Engineer: The target is an HTH gntR-type domain-containing protein from Paracoccaceae: MIPIRAATTAQQVHDWLYRCVLRGDLLPGTRLSETEIAAQVNLSRQPVREAFIRLAADGLAEVLPQRGTYIGRISMRAVLSARFIREAVESDLARHVAATRPDLTAMAAELTVQERCDVEGDVPGFIESDDRFHRAMALAADQGAVWQDLERLKAQMNRLRHLSMRVFDRSQTIAQHRAVLTALQAGDADGAEDAIRTHLRQMLTELPQMAAAHPDYFTD

The starting minibinder is: MSEFEEFLRALQSASEDEFLKLLKREIEKFEKNPEAFSESERQLLSHFKRNFPHIKEQFKEFFRR

In silico complex, binder last:
């Protein structure tokens, strides 16, 4: 699990657990202990219990009466929903960015970060850079608020990404990002749309394979 | 929680039979009364509307419908 500084609020405990779930540090079926977490973060049980309730409200945990709190399975429906929505939005953003040709330095910088993370085997860093790459495209299109709305949809997809990026070839993802950036730099709206759709459709192949390999991690 | 937030949550948990119906229904609500939505919600729904044929095609191809 990610190391934590002593937490000061239920929100800080929630945010820490949320990241641990998304990163695969807390796998589906893992039991959460209020007492153990409270000791680890140096808090009473009350803010930890509140954090567990918030995690359940996010759809990432289940509070089972008299059984405790358990990390939930990854919802395949939520992953697919997020993927279809992202393709719709990001294909439009890619066309717009190619047409207006804004500064793409922030996007280009993330490819360098991704290459470094790949060499180092830093999967969490790779996923964070992947998020910044796509966010930078949305910002370049002046649609940061739209991206904010998309962030709420991506939790289950990010759980899948942290599993799949340990198994599948990350260099393919970097090549796909480079194809997007190259088309944007060329002002090629059709090429940019095609590149981003190809990239986002990769998950349609990866999800069934991950579910077959780990049937106990997925639901729906 | 707002009506739009309820829509997004419903979309994430929608069955194969419900996903396209929910999406189409929300696009139709947007078309009839855009002013009921915030600026960012209108931007997002505009993306959904423009891309609905692609979403439908990819959805059918993935589920073989």
């Amino acid at each position: 699990m990610i190391p934590i500084r002593a937490a000061t609020t239920a929100q800080q405990v929630h945010d820490w657990l949320y990241r641990c779930v998304l990163r695969g540090d807390l796998l589906p079926g893992t039991r959460l202990s209020e007492t153990e977490i409270a000791a680890q973060v140096n808090l009473s049980r009350q803010p930890v219990r509140e954090a567990f309730i918030r995690l359940a409200a996010d759809g990432l945990a289940e509070v089972l009466p008299q059984r405790g709190t358990y990390i939930g399975r990854i919802s395949m429906r939520a992953v697919l929903s997020a993927r279809f929505i992202r393709e719709a939005v990001e294909s439009d953003l890619a066309r717009h960015v190619a047409a207006t040709r804004p500064d793409l330095t922030a996007m280009a910088a993330e490819l360098t970060v991704q290459e470094r993370c790949d060499v180092e085997g830093d999967v969490p860093g790779f996923i964070e850079s992947d998020d910044r790459f796509h966010r930078a495209m949305a910002l370049a299109a002046d649609q940061g608020a739209v991206w904010q709305d998309l962030e709420r949809l991506k939790a289950q997809m990010n759980r899948l990404r942290h599993l799949s990026m340990r198994v599948f070839d990350r260099s393919q993802t970097i090549a796909q990002h480079r194809a997007v950036l190259t088309a944007l730099q060329a002002g090629d709206a059709d090429g940019a749309e095609d590149a981003i759709r190809t990239h986002l459709r990769q998950m349609l192949t990866e999800l069934p394979q991950m579910a077959a390999a780990h049937p106990d991690y997925f639901t729906d | 929680m707002s009506e739009f937030e309820e829509f997004l949550r419903a979309l994430q948990s929608a069955s194969e039979d419900e996903f396209l119906k929910l999406l189409k229904r929300e696009i139709e609500k947007f078309e009839k009364n855009p002013e009921a939505f915030s600026e960012s919600e209108r931007q997002l729904l505009s993306h959904f509307k423009r891309n609905f044929p692609h979403i439908k095609e990819q959805f059918k191809e993935f589920f073989r419908r």

Analyst: All structures and binding outcomes here are computed predictions, not measurements.

Engineer: Suppose E5→R, F48→Y, N51→E and F59→Y were present in the binder. Would it bind more poorly?

Analyst: Binder E5 pairs with target R152, F48 and F59 touch target I85 and F84 respectively, and N51 hydrogen-bonds to target A88, S91, D92 and R197. Yes, predicted binding is far poorer, with no reliable placement. Charge repulsion at target R152 and D92 may contribute, but no mutation is isolated.

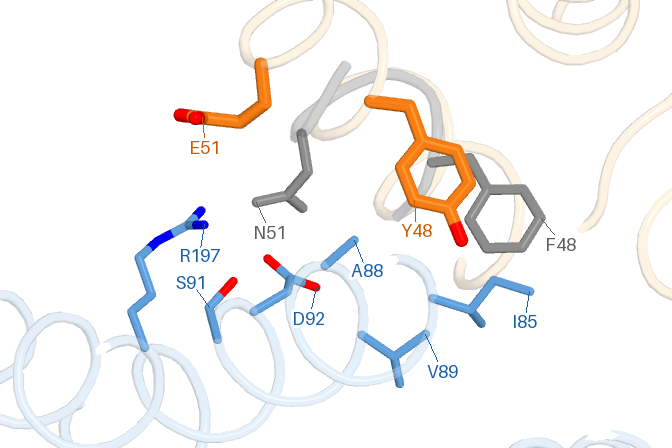
Binder N51→E and F48→Y near target I85, D92 and R197, with old side chains gray, new ones orange and target residues blue. In every panel, a dashed line is a polar contact in that particular model; a bond that most other predictions lack is treated as absent in the text.

Engineer: Back on the starting design, give a verdict on L11→A, H54→E, F59→H and F62→Y: tighter, looser or the same?

Analyst: In order, the originals meet target S81 and I85; R197; F84; and L80, L204 and P208. Much looser, as modelled. No dependable bound structure emerges to show which mutation is responsible.

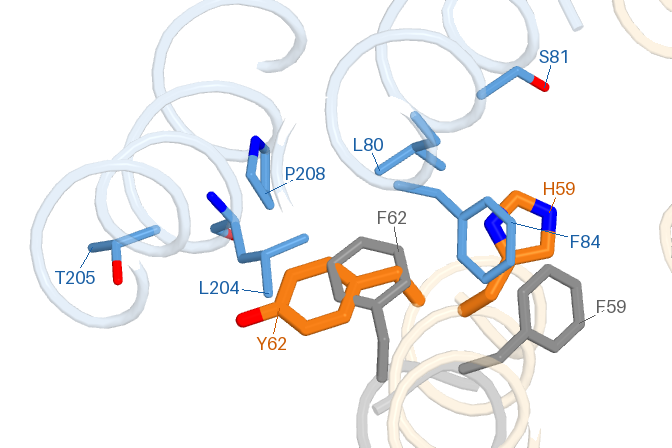
Binder F62→Y and F59→H near target L80, F84 and L204.

Engineer: Quick sanity check on F19→V: gain, loss or wash?

Analyst: Binder F19, in helix 2, rests against target S81 and F84. A predicted wash. Valine keeps the F84 contact, and binder L23 joins it there, perhaps offsetting the lost ring.

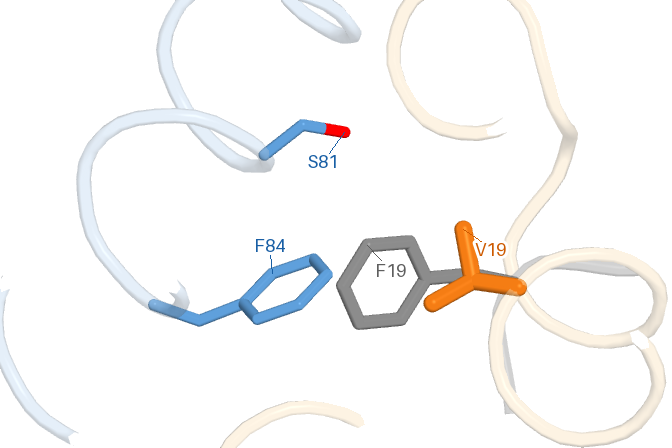
Binder F19→V beside target S81 and F84.

Engineer: Is Q12→M a help, a hindrance or neither?

Analyst: Binder Q12, in helix 1, touches target A78 and L153 and hydrogen-bonds to their backbones. Neither, by prediction. Methionine loses the L153 bond but adds contact with target S81 and A82, plausibly an even trade.

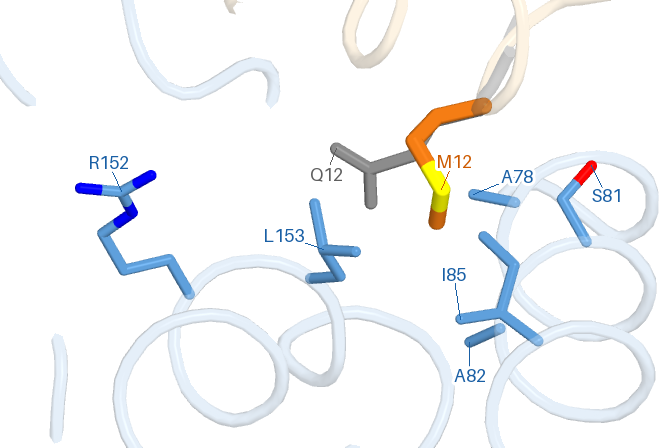
Binder Q12→M among target A78, S81, A82 and L153.

Engineer: Is Q43→F with F48→W deleterious?

Analyst: These helix 3 residues touch target V146 and I85, respectively. Yes, severely so in the prediction, which finds no convincing binding position. The larger rings may crowd the interface, though neither can be blamed alone.

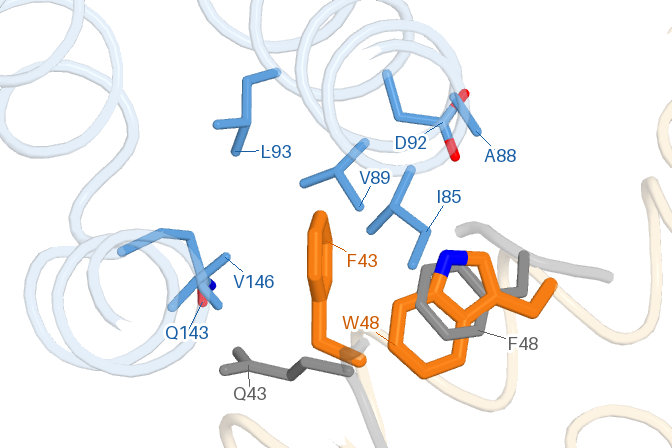
Binder Q43→F and F48→W near target I85, V89 and V146.

Engineer: Classify binding with E5→D as increased, decreased or unchanged.

Analyst: Binder E5 forms the salt bridge to target R152. Predicted binding is essentially unchanged. The shorter aspartate holds no steady target contact, suggesting the bridge is dispensable here.

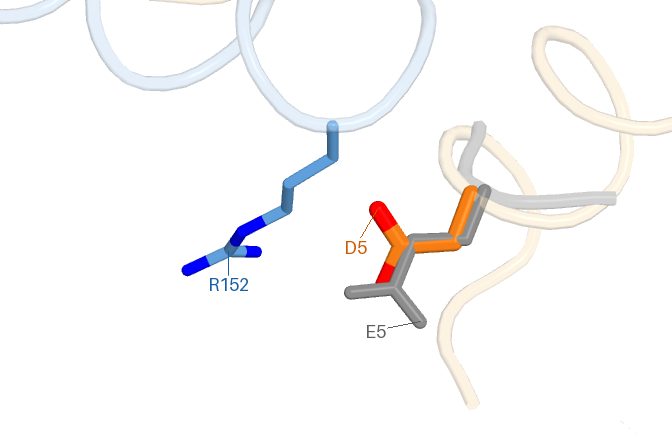
Binder E5→D and target R152.

Engineer: Suppose Q43→L were present. Would this be a poorer binder?

Analyst: Binder Q43 lies against target V146. No, it is predicted to be about as good. Leucine keeps that contact, so glutamine's polar amide seems unnecessary.

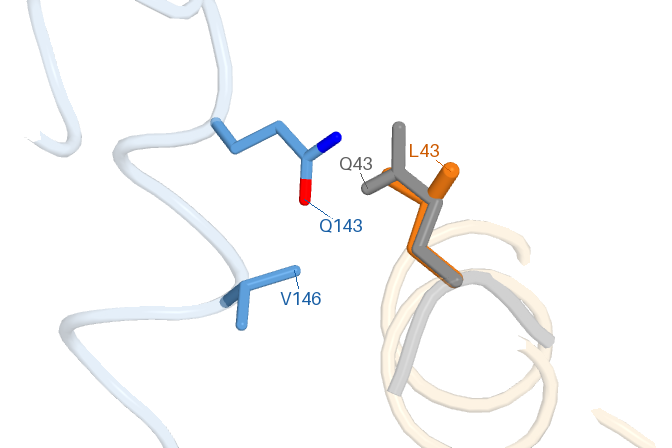
Binder Q43→L near target Q143 and V146.

Engineer: Your verdict on F19→L with F62→V: tighter, looser or the same?

Analyst: Binder F19 meets target S81 and F84, while binder F62, late in helix 3, covers target L80, L204 and P208. Looser, as computed. Leucine keeps only target S81, and valine touches target F84 and L204. Reduced hydrophobic coverage is a likely cause, from either mutation or both.

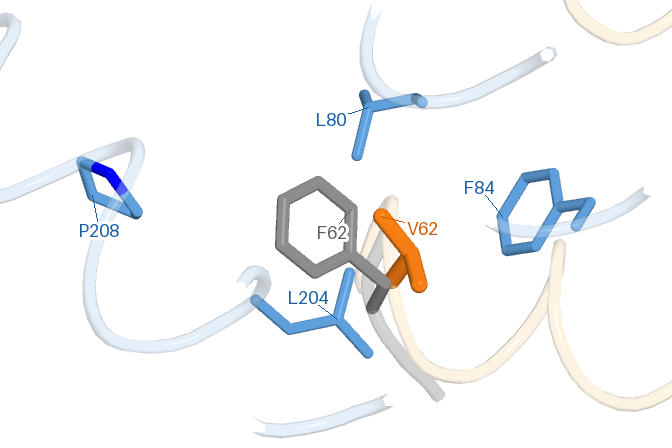
Binder F62→V among target L80, F84, L204 and P208.

Engineer: Quick check on S40→H: gain, loss or wash?

Analyst: Binder S40, early in helix 3, touches target A145 and hydrogen-bonds to target D149. A wash, by prediction. Histidine makes the same contacts, so either polar residue appears adequate.

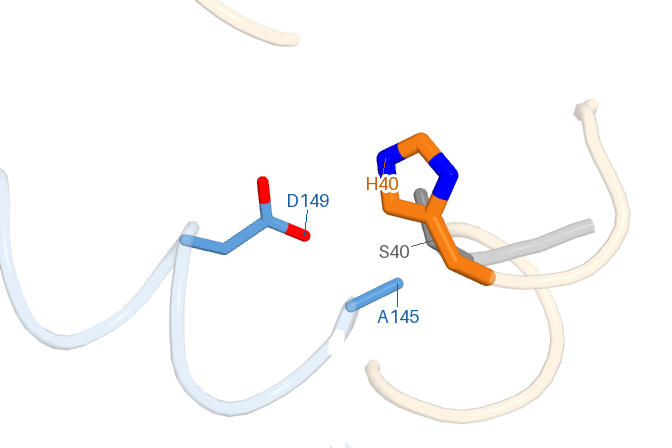
Binder S40→H beside target A145 and D149.

Engineer: Are S15→Q, H47→Y, N51→H and F62→L together a help, a hindrance or neither?

Analyst: Binder S15 grazes target R77, and binder H47 touches target V89 and hydrogen-bonds to target D92 and Q143. Binder N51 holds its polar network, and F62 its hydrophobic patch. A large predicted hindrance. Tyrosine loses both of H47's bonds, histidine loses the bond to target S91, and leucine misses target P208. These losses may add up. The start remains the best design so far.

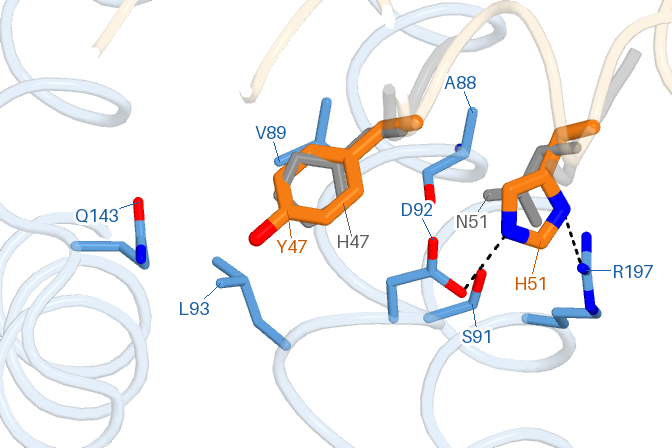
Binder N51→H and H47→Y near target S91, D92, Q143 and R197.

Engineer: Is F59→H alone deleterious?

Analyst: Binder F59, in helix 3, leans on target F84. No, it is predicted to be advantageous, and this becomes the best design so far. Histidine keeps that contact, and binder I55 now reaches F84 too, perhaps because the smaller ring leaves room. Its earlier appearance among other mutations hid this benefit.

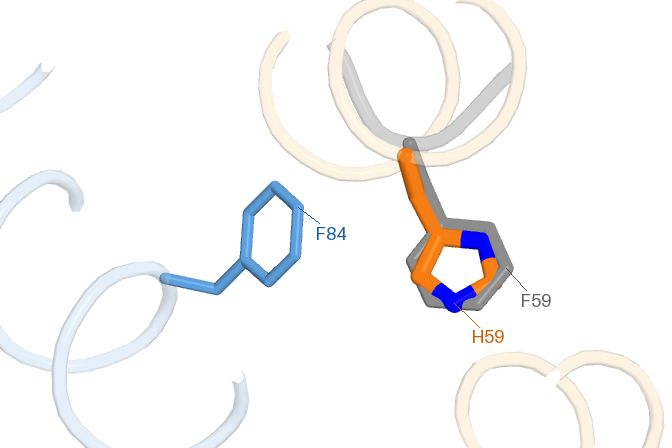
Binder F59→H against target F84.

Engineer: With H59 carried forward, classify binding with Q12→M: increased, decreased or unchanged?

Analyst: Binder Q12 still engages target A78 and L153. About unchanged, as modelled. Methionine again trades a hydrogen bond for contact with target S81 and A82, while binder S40 loses its contacts. The extra nonpolar surface apparently brings no net benefit.

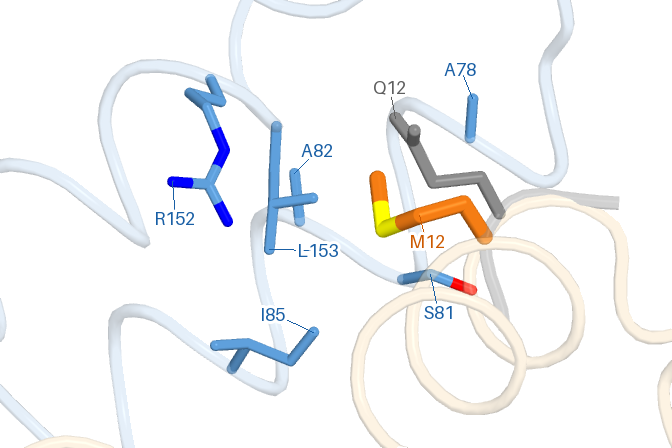
Binder Q12→M near target A78, A82 and L153.

Engineer: Suppose S15→N were present. Would binding be poorer?

Analyst: Binder S15 sits in a loop, just brushing target R77. No, expected binding is about as before. Asparagine makes equally little contact, probably explaining the indifference.

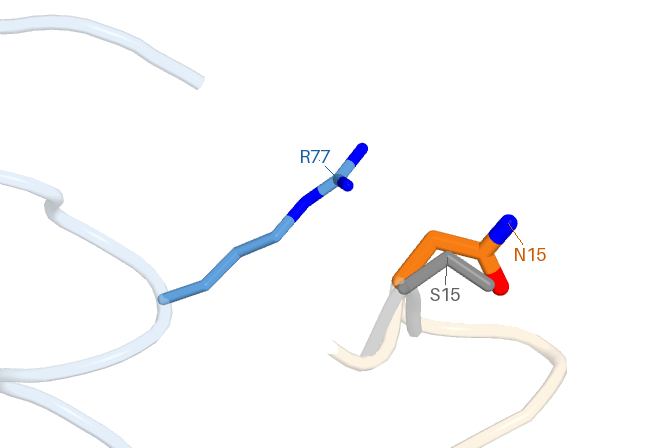
Binder S15→N near target R77.

Engineer: Give a verdict on H54→W: tighter, looser or the same?

Analyst: Binder H54, in helix 3, rests on target R197. Far looser, by prediction. Tryptophan adds contact with target F84, E87 and A88, but binder N51 loses its bonds to target S91 and R197, and binder Q12 its backbone bond to target A78. The bulky ring may displace interactions worth more than those it adds.

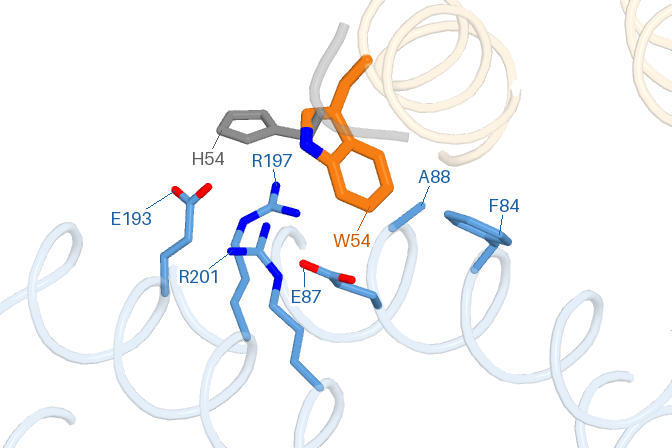
Binder H54→W among target F84, E87, A88 and R197.

Engineer: Quick check on L11→V, E16→P, K29→R and L44→F: gain, loss or wash?

Analyst: Binder L11 touches target I85 and bonds through its backbone to target S81. Binder E16 and K29 lack steady target contacts, and L44 only skims target V89, V146, D149 and L150. A predicted gain, so all four join the best design so far. Valine preserves L11's contacts, while proline and arginine stay off the interface. Phenylalanine settles against target I85, V89, D149 and L150, and binder F19 and L23 also reach I85. Fuller packing is a plausible reason, though no single mutation can take the credit.

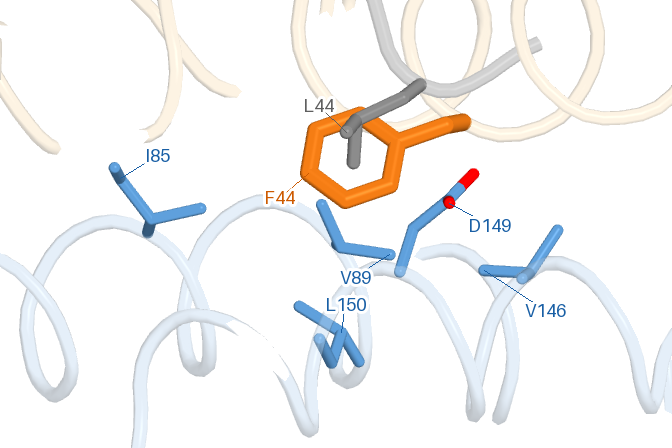
Binder L44→F among target I85, V89, D149 and L150.

Engineer: Is adding E5→D with F48→L a help, a hindrance or neither?

Analyst: Binder E5 pairs with target R152, and binder F48 now touches target I85, A88 and V89. A predicted help, and both are kept. Aspartate retains the salt bridge this time, leucine touches only I85, and binder N51 gains a bond to target D92. Less bulk at position 48 may let the helix seat better, consistent with the poor designs containing tyrosine or tryptophan there, but that position never changes alone.

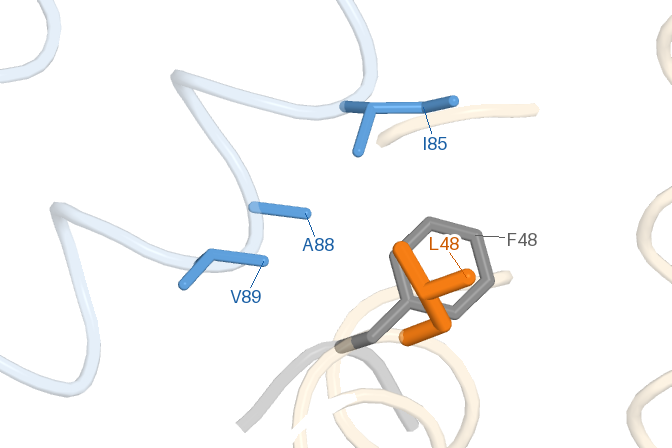
Binder F48→L near target I85, A88 and V89.

Engineer: Which design is best overall?

Analyst: The one carrying E5→D, L11→V, E16→P, K29→R, L44→F, F48→L and F59→H. It has a confidently modelled interface and is predicted to bind far better than the start: MSEFDEFLRAVQSASPDEFLKLLKREIERFEKNPEAFSESERQFLSHLKRNFPHIKEQHKEFFRR

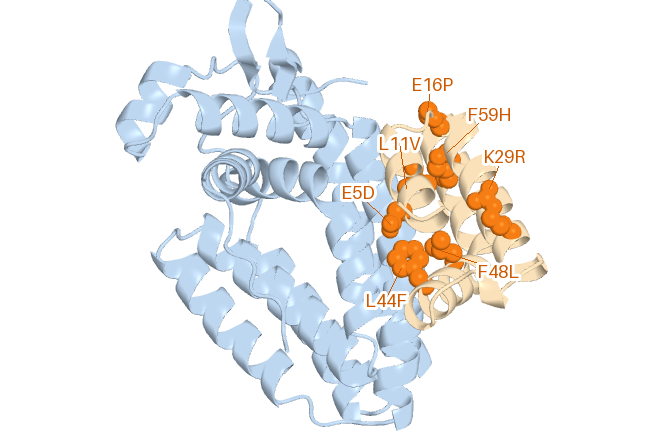
The final complex, with the target pale blue, the binder pale orange and side chains that differ from the start as orange spheres.

Engineer: What does this target want from a binder?

Analyst: The predictions favor fitted hydrophobic packing beside an intact polar network. Binder V11, F19, L23, F44 and L48 surround target I85, a compact histidine at binder position 59 suits target F84, and binder F62 spans target L80, L204 and P208. Binder H47 and N51 supply hydrogen bonds around target D92, with binder R50 adding a salt bridge. Binder positions 5, 12, 15, 19, 40 and 43 tolerate the single substitutions tried.

The predictions argue against tryptophan at binder position 54. Less certainly, since those mutations come in groups, they also disfavor larger rings at 43 and 48, replacing H47, N51 or F62, and placing like charges opposite target D92 or R152.